Our target was an SRPBCC domain-containing protein from Mucilaginibacter.

Target sequence: MMINNEMIFTKDLPNKKINVVRDFAAPLADVWAAWTEPELLDQWWAPRPYRAETKIMDFREGGMWIYAMIGPQGDSTLCKELFKTIAVQDRITNAVSFCDEEYKDNPDFPVMYWNKGFEAKGDATTVNIEITFDSEADLQTIISMGFEEGFKMGMGNLDELLAK

Starting minibinder: MKRRKLTKEEREYIADFFRRVFKAAQEEYGKSKEEIAEKRSKMLIMYGGTEAVKKIFDEVLGEL

In silico complex, binder last:
């Protein structure tokens, strides 16, 4: 297997962005499904021992994904993704935020603007993600919250899901 | 409504997360122990604000 499963995580402070590249040993269709179907997202998205639980998945341009990050003691935090553009098995752009029970953005946390690309490489898939921020301070806030390590744990969960 | 105790495995996952985050903060981002401690509230919202998780945060921070 020539797939490098190491997550490449690069921050670019002057341009207020993070770039992520990760290869997965699974076909494009399977990786796309894992990133877009709520019953799959719920299994891998959250770093253990937390889990994701989808509340709303309206997977269309202008739709949203609302989910809870639920801890092992029943504590929960709501998250929201607003889908901007969707090119099936190719690219998704979306805005990501923490939210309240009325799905309003939590102003204490930055909004993240994601651009996710999916590219077949033979029998494997590369996912490349550009995350941009309104300010360098917002980027630094997200980094200081442990985003890189949490996302890395999620990527490992996805490897396990795809190997089933 | 009473929160159950974390299992050993759950405690180990949470502690490992904090160790990785704190190690990266110091080695990759040049943060002091005090700067890491200042982000306690934001990290605890992301990884839960229960008393058990707070204790793990503080124990791992104390290892620095």

The structures and binding outcomes here all came from computation, and none was measured.

## Mutant 1

We begin with p.Lys39Leu + p.Met46Val, which strengthened the modelled interaction relative to the starting design. On the binder's second helix, Lys39 had rested against the target's Ser144, and leucine reached Met145 as well. Met46 had met only the target's Met145, whereas the shorter, branched valine also fitted against Phe98 and Phe109. Both substitutions plausibly suited this greasy patch, and the pair became the current lead.

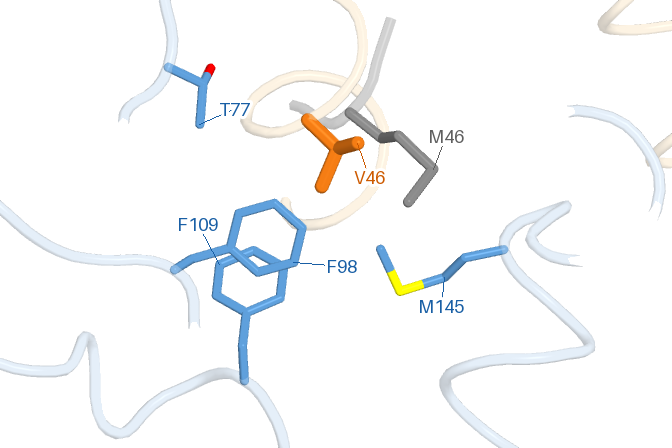
Binder p.Met46Val beside target Phe98, Phe109 and Met145, with the old side chain gray, the new one orange and the target's residues blue. Throughout, dashed lines are the polar contacts of just the one model drawn; the text goes by what most predictions agree on, which may be fewer bonds.

## Mutant 2

With p.Ala24Lys + p.Gly49Asp, the modelled interaction grew stronger. Ala24, on the binder's first helix, had made no steady contact, but lysine lay along the target's Glu148 and Glu149 and formed a salt bridge with Glu148. Binder loop position 49 only grazed the target's Asp75, before and after. The charge pair was the likelier explanation, and both substitutions were carried forward.

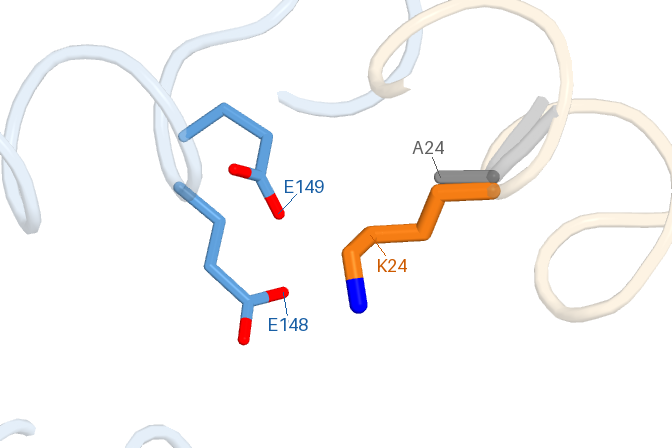
Binder p.Ala24Lys near target Glu148 and Glu149.

## Mutant 3

Next came p.Lys31Met + p.Val46Phe, and the modelled interaction was weaker than the current lead's. Methionine in the binder's loop settled against the target's Ser144, which lysine had only brushed. Phenylalanine at 46 kept the target's Phe98 but lost Phe109 and Met145, suggesting that the ring fitted poorly where valine had sat.

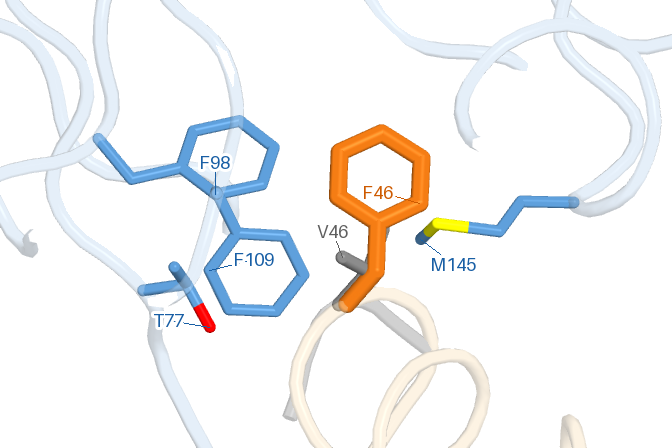
Binder p.Val46Phe with target Phe98, Phe109 and Met145.

## Mutant 4

The pair p.Val21Ala + p.Met43Lys left the modelled interaction much weaker. Binder Val21 had nestled against the target's Gly146 and Glu149, which alanine scarcely reached. Lysine at 43 gave up methionine's contact with the target's Met145, and binder Ile45 lost its backbone hydrogen bond to target Thr77. Lost nonpolar contact and a charge beside the greasy patch could both have contributed.

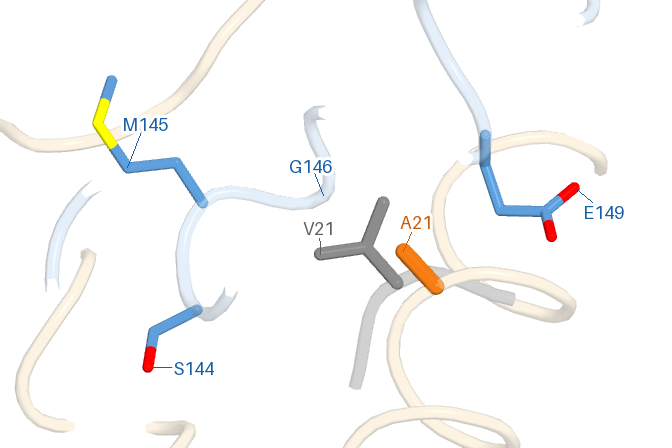
Binder p.Val21Ala near target Gly146 and Glu149.

## Mutant 5

Combining p.Val46Met + p.Asp49Gly, a return to two starting residues, weakened the modelled interaction. Methionine touched the target's Phe98 and Met145 but missed Phe109, while binder position 49 stayed marginal. Valine again looked the better fit, although the loop substitution may have mattered too.

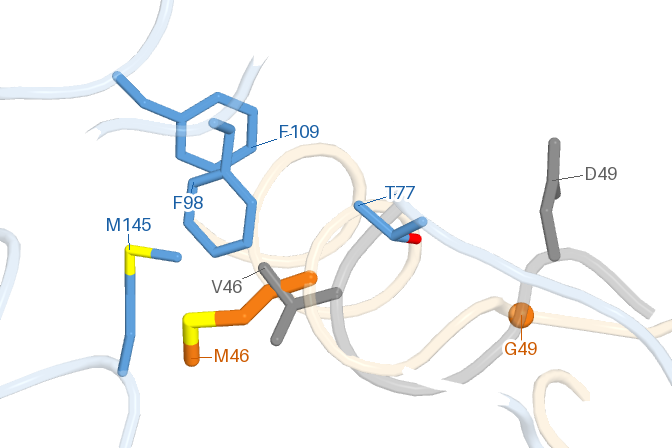
Binder p.Val46Met + p.Asp49Gly, with target Phe98, Phe109 and Met145.

## Mutant 6

For p.Lys31Phe + p.Val46Tyr + p.Tyr47Phe, the modelled interaction was far weaker. Binder position 31 still made only glancing contact. Tyrosine at 46 met the target's Met69 and Phe98, abandoning Phe109 and Met145. Phenylalanine at 47, lacking a hydroxyl, lost the hydrogen bond to the target's Met145 backbone. The ring at 46 was a natural suspect, given Mutant 3.

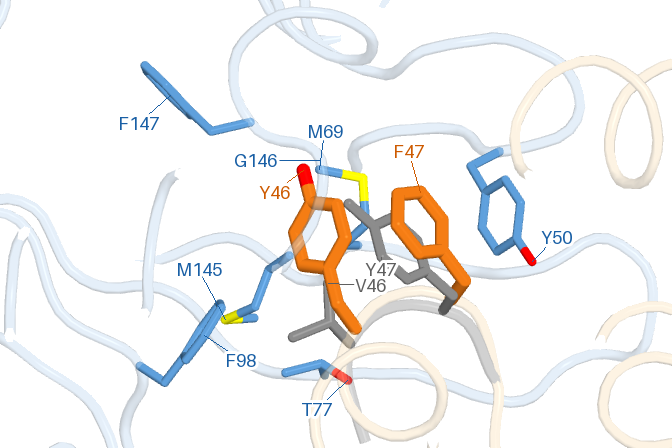
Binder p.Val46Tyr + p.Tyr47Phe among target Tyr50, Met69, Phe98 and Met145.

## Mutant 7

Then p.Lys24Tyr + p.Lys42Leu + p.Met43Glu weakened the modelled interaction sharply. The binder could not be placed reliably, so its new contacts were unknown. In the current lead, Lys24 paired with target Glu148, Lys42 lay against target Phe109 and Met145, and Met43 also touched Met145. Removing a salt bridge and bringing a carboxylate to a nonpolar surface were both plausible costs.

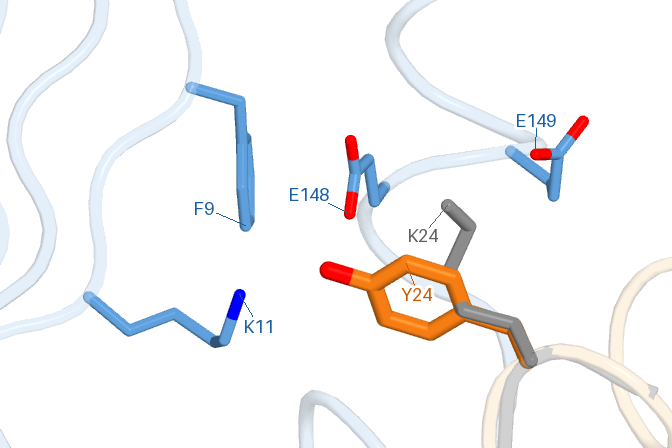
Binder p.Lys24Tyr, laid onto the earlier design's pose, near target Glu148 and Glu149.

## Mutant 8

Under p.Val21Ile + p.Tyr29Ala + p.Tyr47Leu, the modelled interaction became much weaker. Isoleucine preserved valine's contacts with the target's Gly146 and Glu149. Alanine at 29, however, lost tyrosine's contacts with target Lys11 and Ile143 and its hydrogen bond to Glu148. Leucine at 47 kept the backbone hydrogen bond to target Tyr50 but could not bond to Met145. The missing rings seemed the likelier cause.

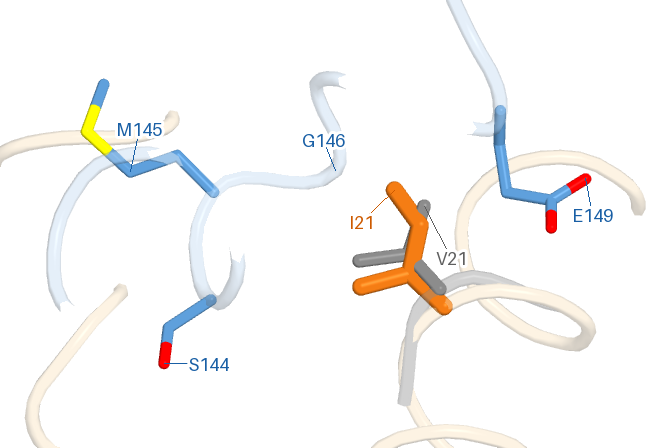
Binder p.Val21Ile near target Gly146 and Glu149.

## Mutant 9

After p.Lys42Leu + p.Met43Phe + p.Asp49Arg, the modelled interaction was about the same, and the current lead stayed. Leucine retained the target's Phe109 and Met145 and added Asp108, phenylalanine retained Met145, and arginine merely skimmed the surface. So binder position 43 apparently accepted another hydrophobic residue, and Leu42 was probably not the main trouble in Mutant 7.

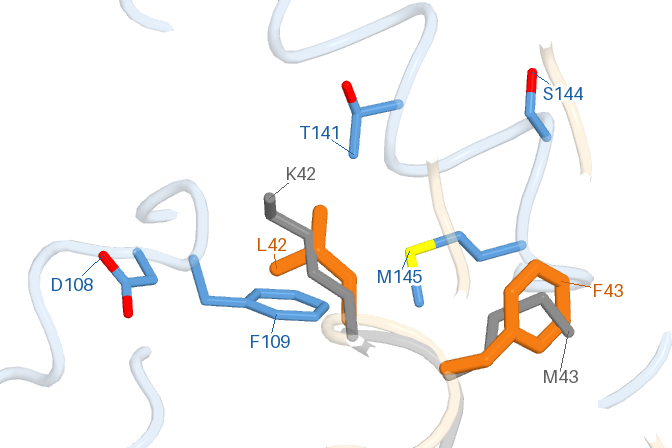
Binder p.Lys42Leu + p.Met43Phe beside target Asp108, Phe109 and Met145.

## Mutant 10

The substitutions p.Lys24Phe + p.Val46Ala + p.Ala52Gly produced a far weaker modelled interaction. Phenylalanine gave up the salt bridge to target Glu148, and alanine at 46 hardly reached target Phe98 and Met145, suggesting that a side chain here could also be too small. Binder position 52 remained peripheral, though glycine may have loosened the third helix.

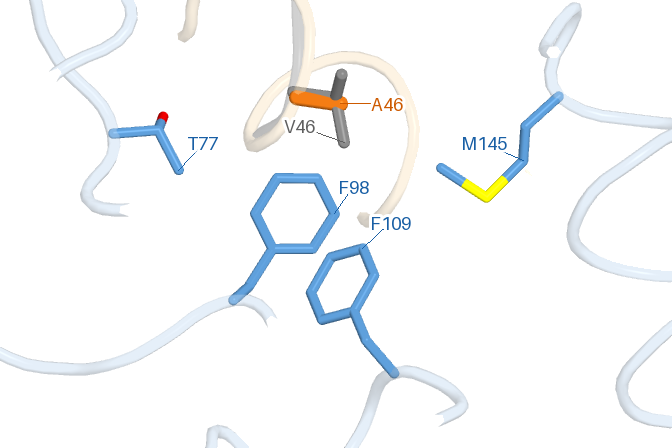
Binder p.Val46Ala with target Phe98, Phe109 and Met145.

## Mutant 11

With p.Arg20Glu + p.Lys55Glu, the modelled interaction held roughly steady, and neither substitution was kept. Binder Arg20 had formed a salt bridge with target Glu149, and glutamate put like charges together instead. Position 55 had no steady contact either way. The contacts did not explain this tolerance.

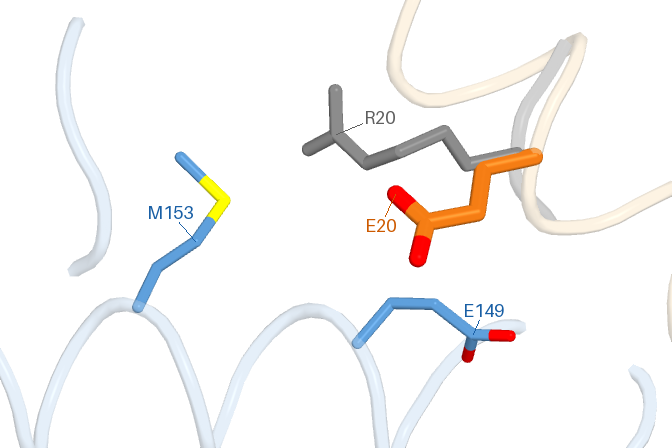
Binder p.Arg20Glu near target Glu149 and Met153.

## Mutant 12

Introducing p.Phe17Met + p.Gly48Pro greatly weakened the modelled interaction. Binder Phe17 had covered the target's Glu149, Gly150 and Met153, while methionine kept only Met153. Proline gained contact with target Tyr50, Asp75 and Ser76, but neighboring binder Tyr47 lost its hydrogen bonds to Tyr50 and Met145. Proline's rigid backbone may have distorted the end of the second helix.

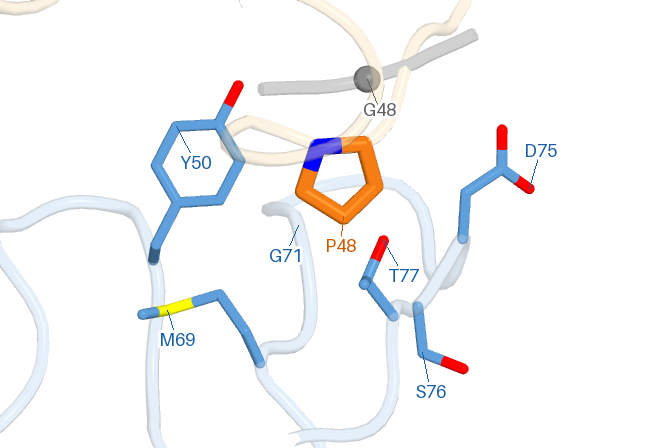
Binder p.Gly48Pro beside target Tyr50, Asp75 and Ser76.

## Mutant 13

The modelled interaction for p.Tyr13Asn + p.Tyr47Ala came out weaker. Binder Tyr13 had leaned on the target's Arg48 and Met153, and asparagine found no steady partner. Alanine at 47 kept the backbone hydrogen bond to target Tyr50 but lost the bond to Met145. Each substitution probably left surface uncovered without offering anything in return.

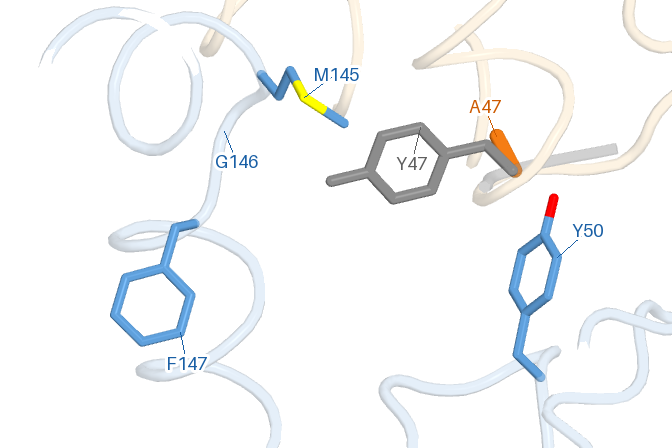
Binder p.Tyr47Ala near target Tyr50 and Met145.

## Mutant 14

With p.Tyr13Glu + p.Ala15Lys + p.Asp58Lys, the modelled interaction got stronger. Glutamate traded tyrosine's contacts for a salt bridge with the target's Arg48, something neutral asparagine could not offer. Binder Ile14 and Tyr47 also settled against target Tyr50. Positions 15 and 58 made no steady target contact, so any contribution from them was presumably indirect. This mutant became the current lead.

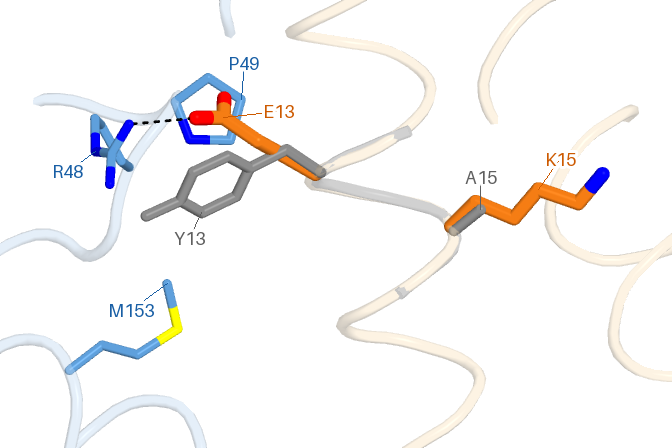
Binder p.Tyr13Glu + p.Ala15Lys, with target Arg48, Pro49 and Met153.

## Mutant 15

For p.Lys24His + p.Ile45Thr + p.Tyr47Phe, the modelled interaction was essentially unchanged, so the current lead stood. Histidine exchanged the salt bridge to target Glu148 for a hydrogen bond to Glu149. Threonine preserved isoleucine's contacts with target Thr77 and Phe109. Phenylalanine lost the bond to target Met145 but lay against Tyr50 and Met69. The hydroxyl at 47 thus seemed dispensable here, pointing again to position 46 in Mutant 6.

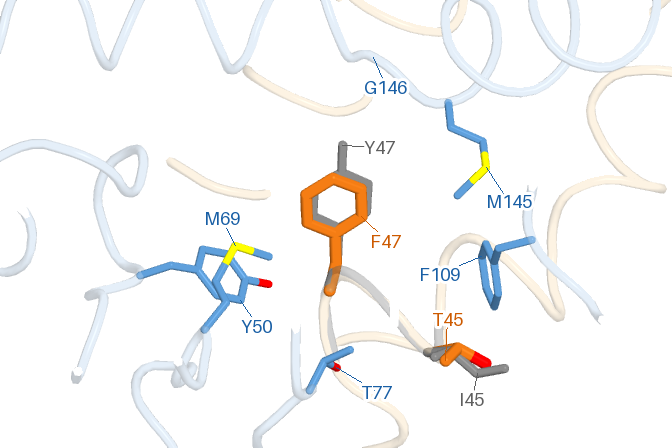
Binder p.Tyr47Phe + p.Ile45Thr among target Tyr50, Met69, Thr77 and Phe109.

## Mutant 16

The combination p.Glu9Ala + p.Phe17Trp + p.Val53Gln made the modelled interaction much weaker. Binder position 9 stayed off the target, tryptophan kept phenylalanine's partners, and glutamine gained hydrogen bonds to target Tyr50 and Asp75. Yet binder Glu10, Ile14 and Val21 each lost contact with a target residue. The bulkier ring may have displaced the first helix, though the contacts did not settle the cause.

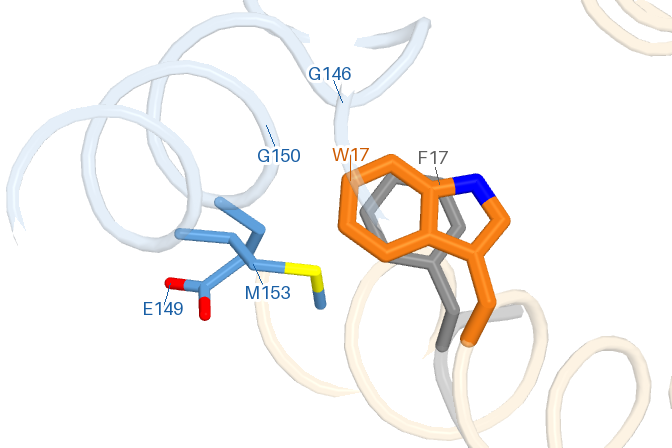
Binder p.Phe17Trp beside target Glu149, Gly150 and Met153.

## What the target wanted

The best design was Mutant 14, carrying p.Tyr13Glu + p.Ala15Lys + p.Ala24Lys + p.Lys39Leu + p.Met46Val + p.Gly49Asp + p.Asp58Lys. Its modelled interaction was far stronger than the starting design's, and its interface was predicted with confidence.

Final sequence: MKRRKLTKEEREEIKDFFRRVFKKAQEEYGKSKEEIAELRSKMLIVYGDTEAVKKIFKEVLGEL

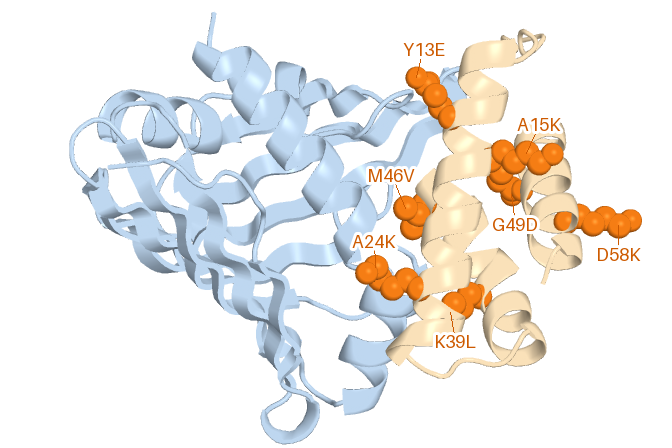
The whole final complex, with the target pale blue, the binder pale orange and side chains differing from the start as orange spheres.

Because substitutions always came in groups, the lessons for individual positions remained inferences. Against the target's Phe98, Phe109 and Met145, the predictions favored a compact valine at binder position 46, supported by leucine at 39 and methionine or phenylalanine at 43. They favored an aromatic ring at binder 47 beside target Tyr50, with the backbone hydrogen bonds from binder 45 and 47 intact. Along the target's stretch from Ile143 to Met153, they favored the binder's Phe17, Val21 and Tyr29.

Around that core, the predictions favored complementary charges: binder Glu13 facing target Arg48, and binder Lys24 facing target Glu148, though hydrogen-bonding histidine was tolerated at 24. The salt bridge from binder Arg20 appeared optional.

Weaker predicted binding accompanied alanine, methionine or aromatic rings at binder 46, charges at 43, phenylalanine or tyrosine at 24, alanine at 21 or 29, nonaromatic residues at 47, proline at 48, and either replacement of Phe17. Those were the choices the predictions advised against.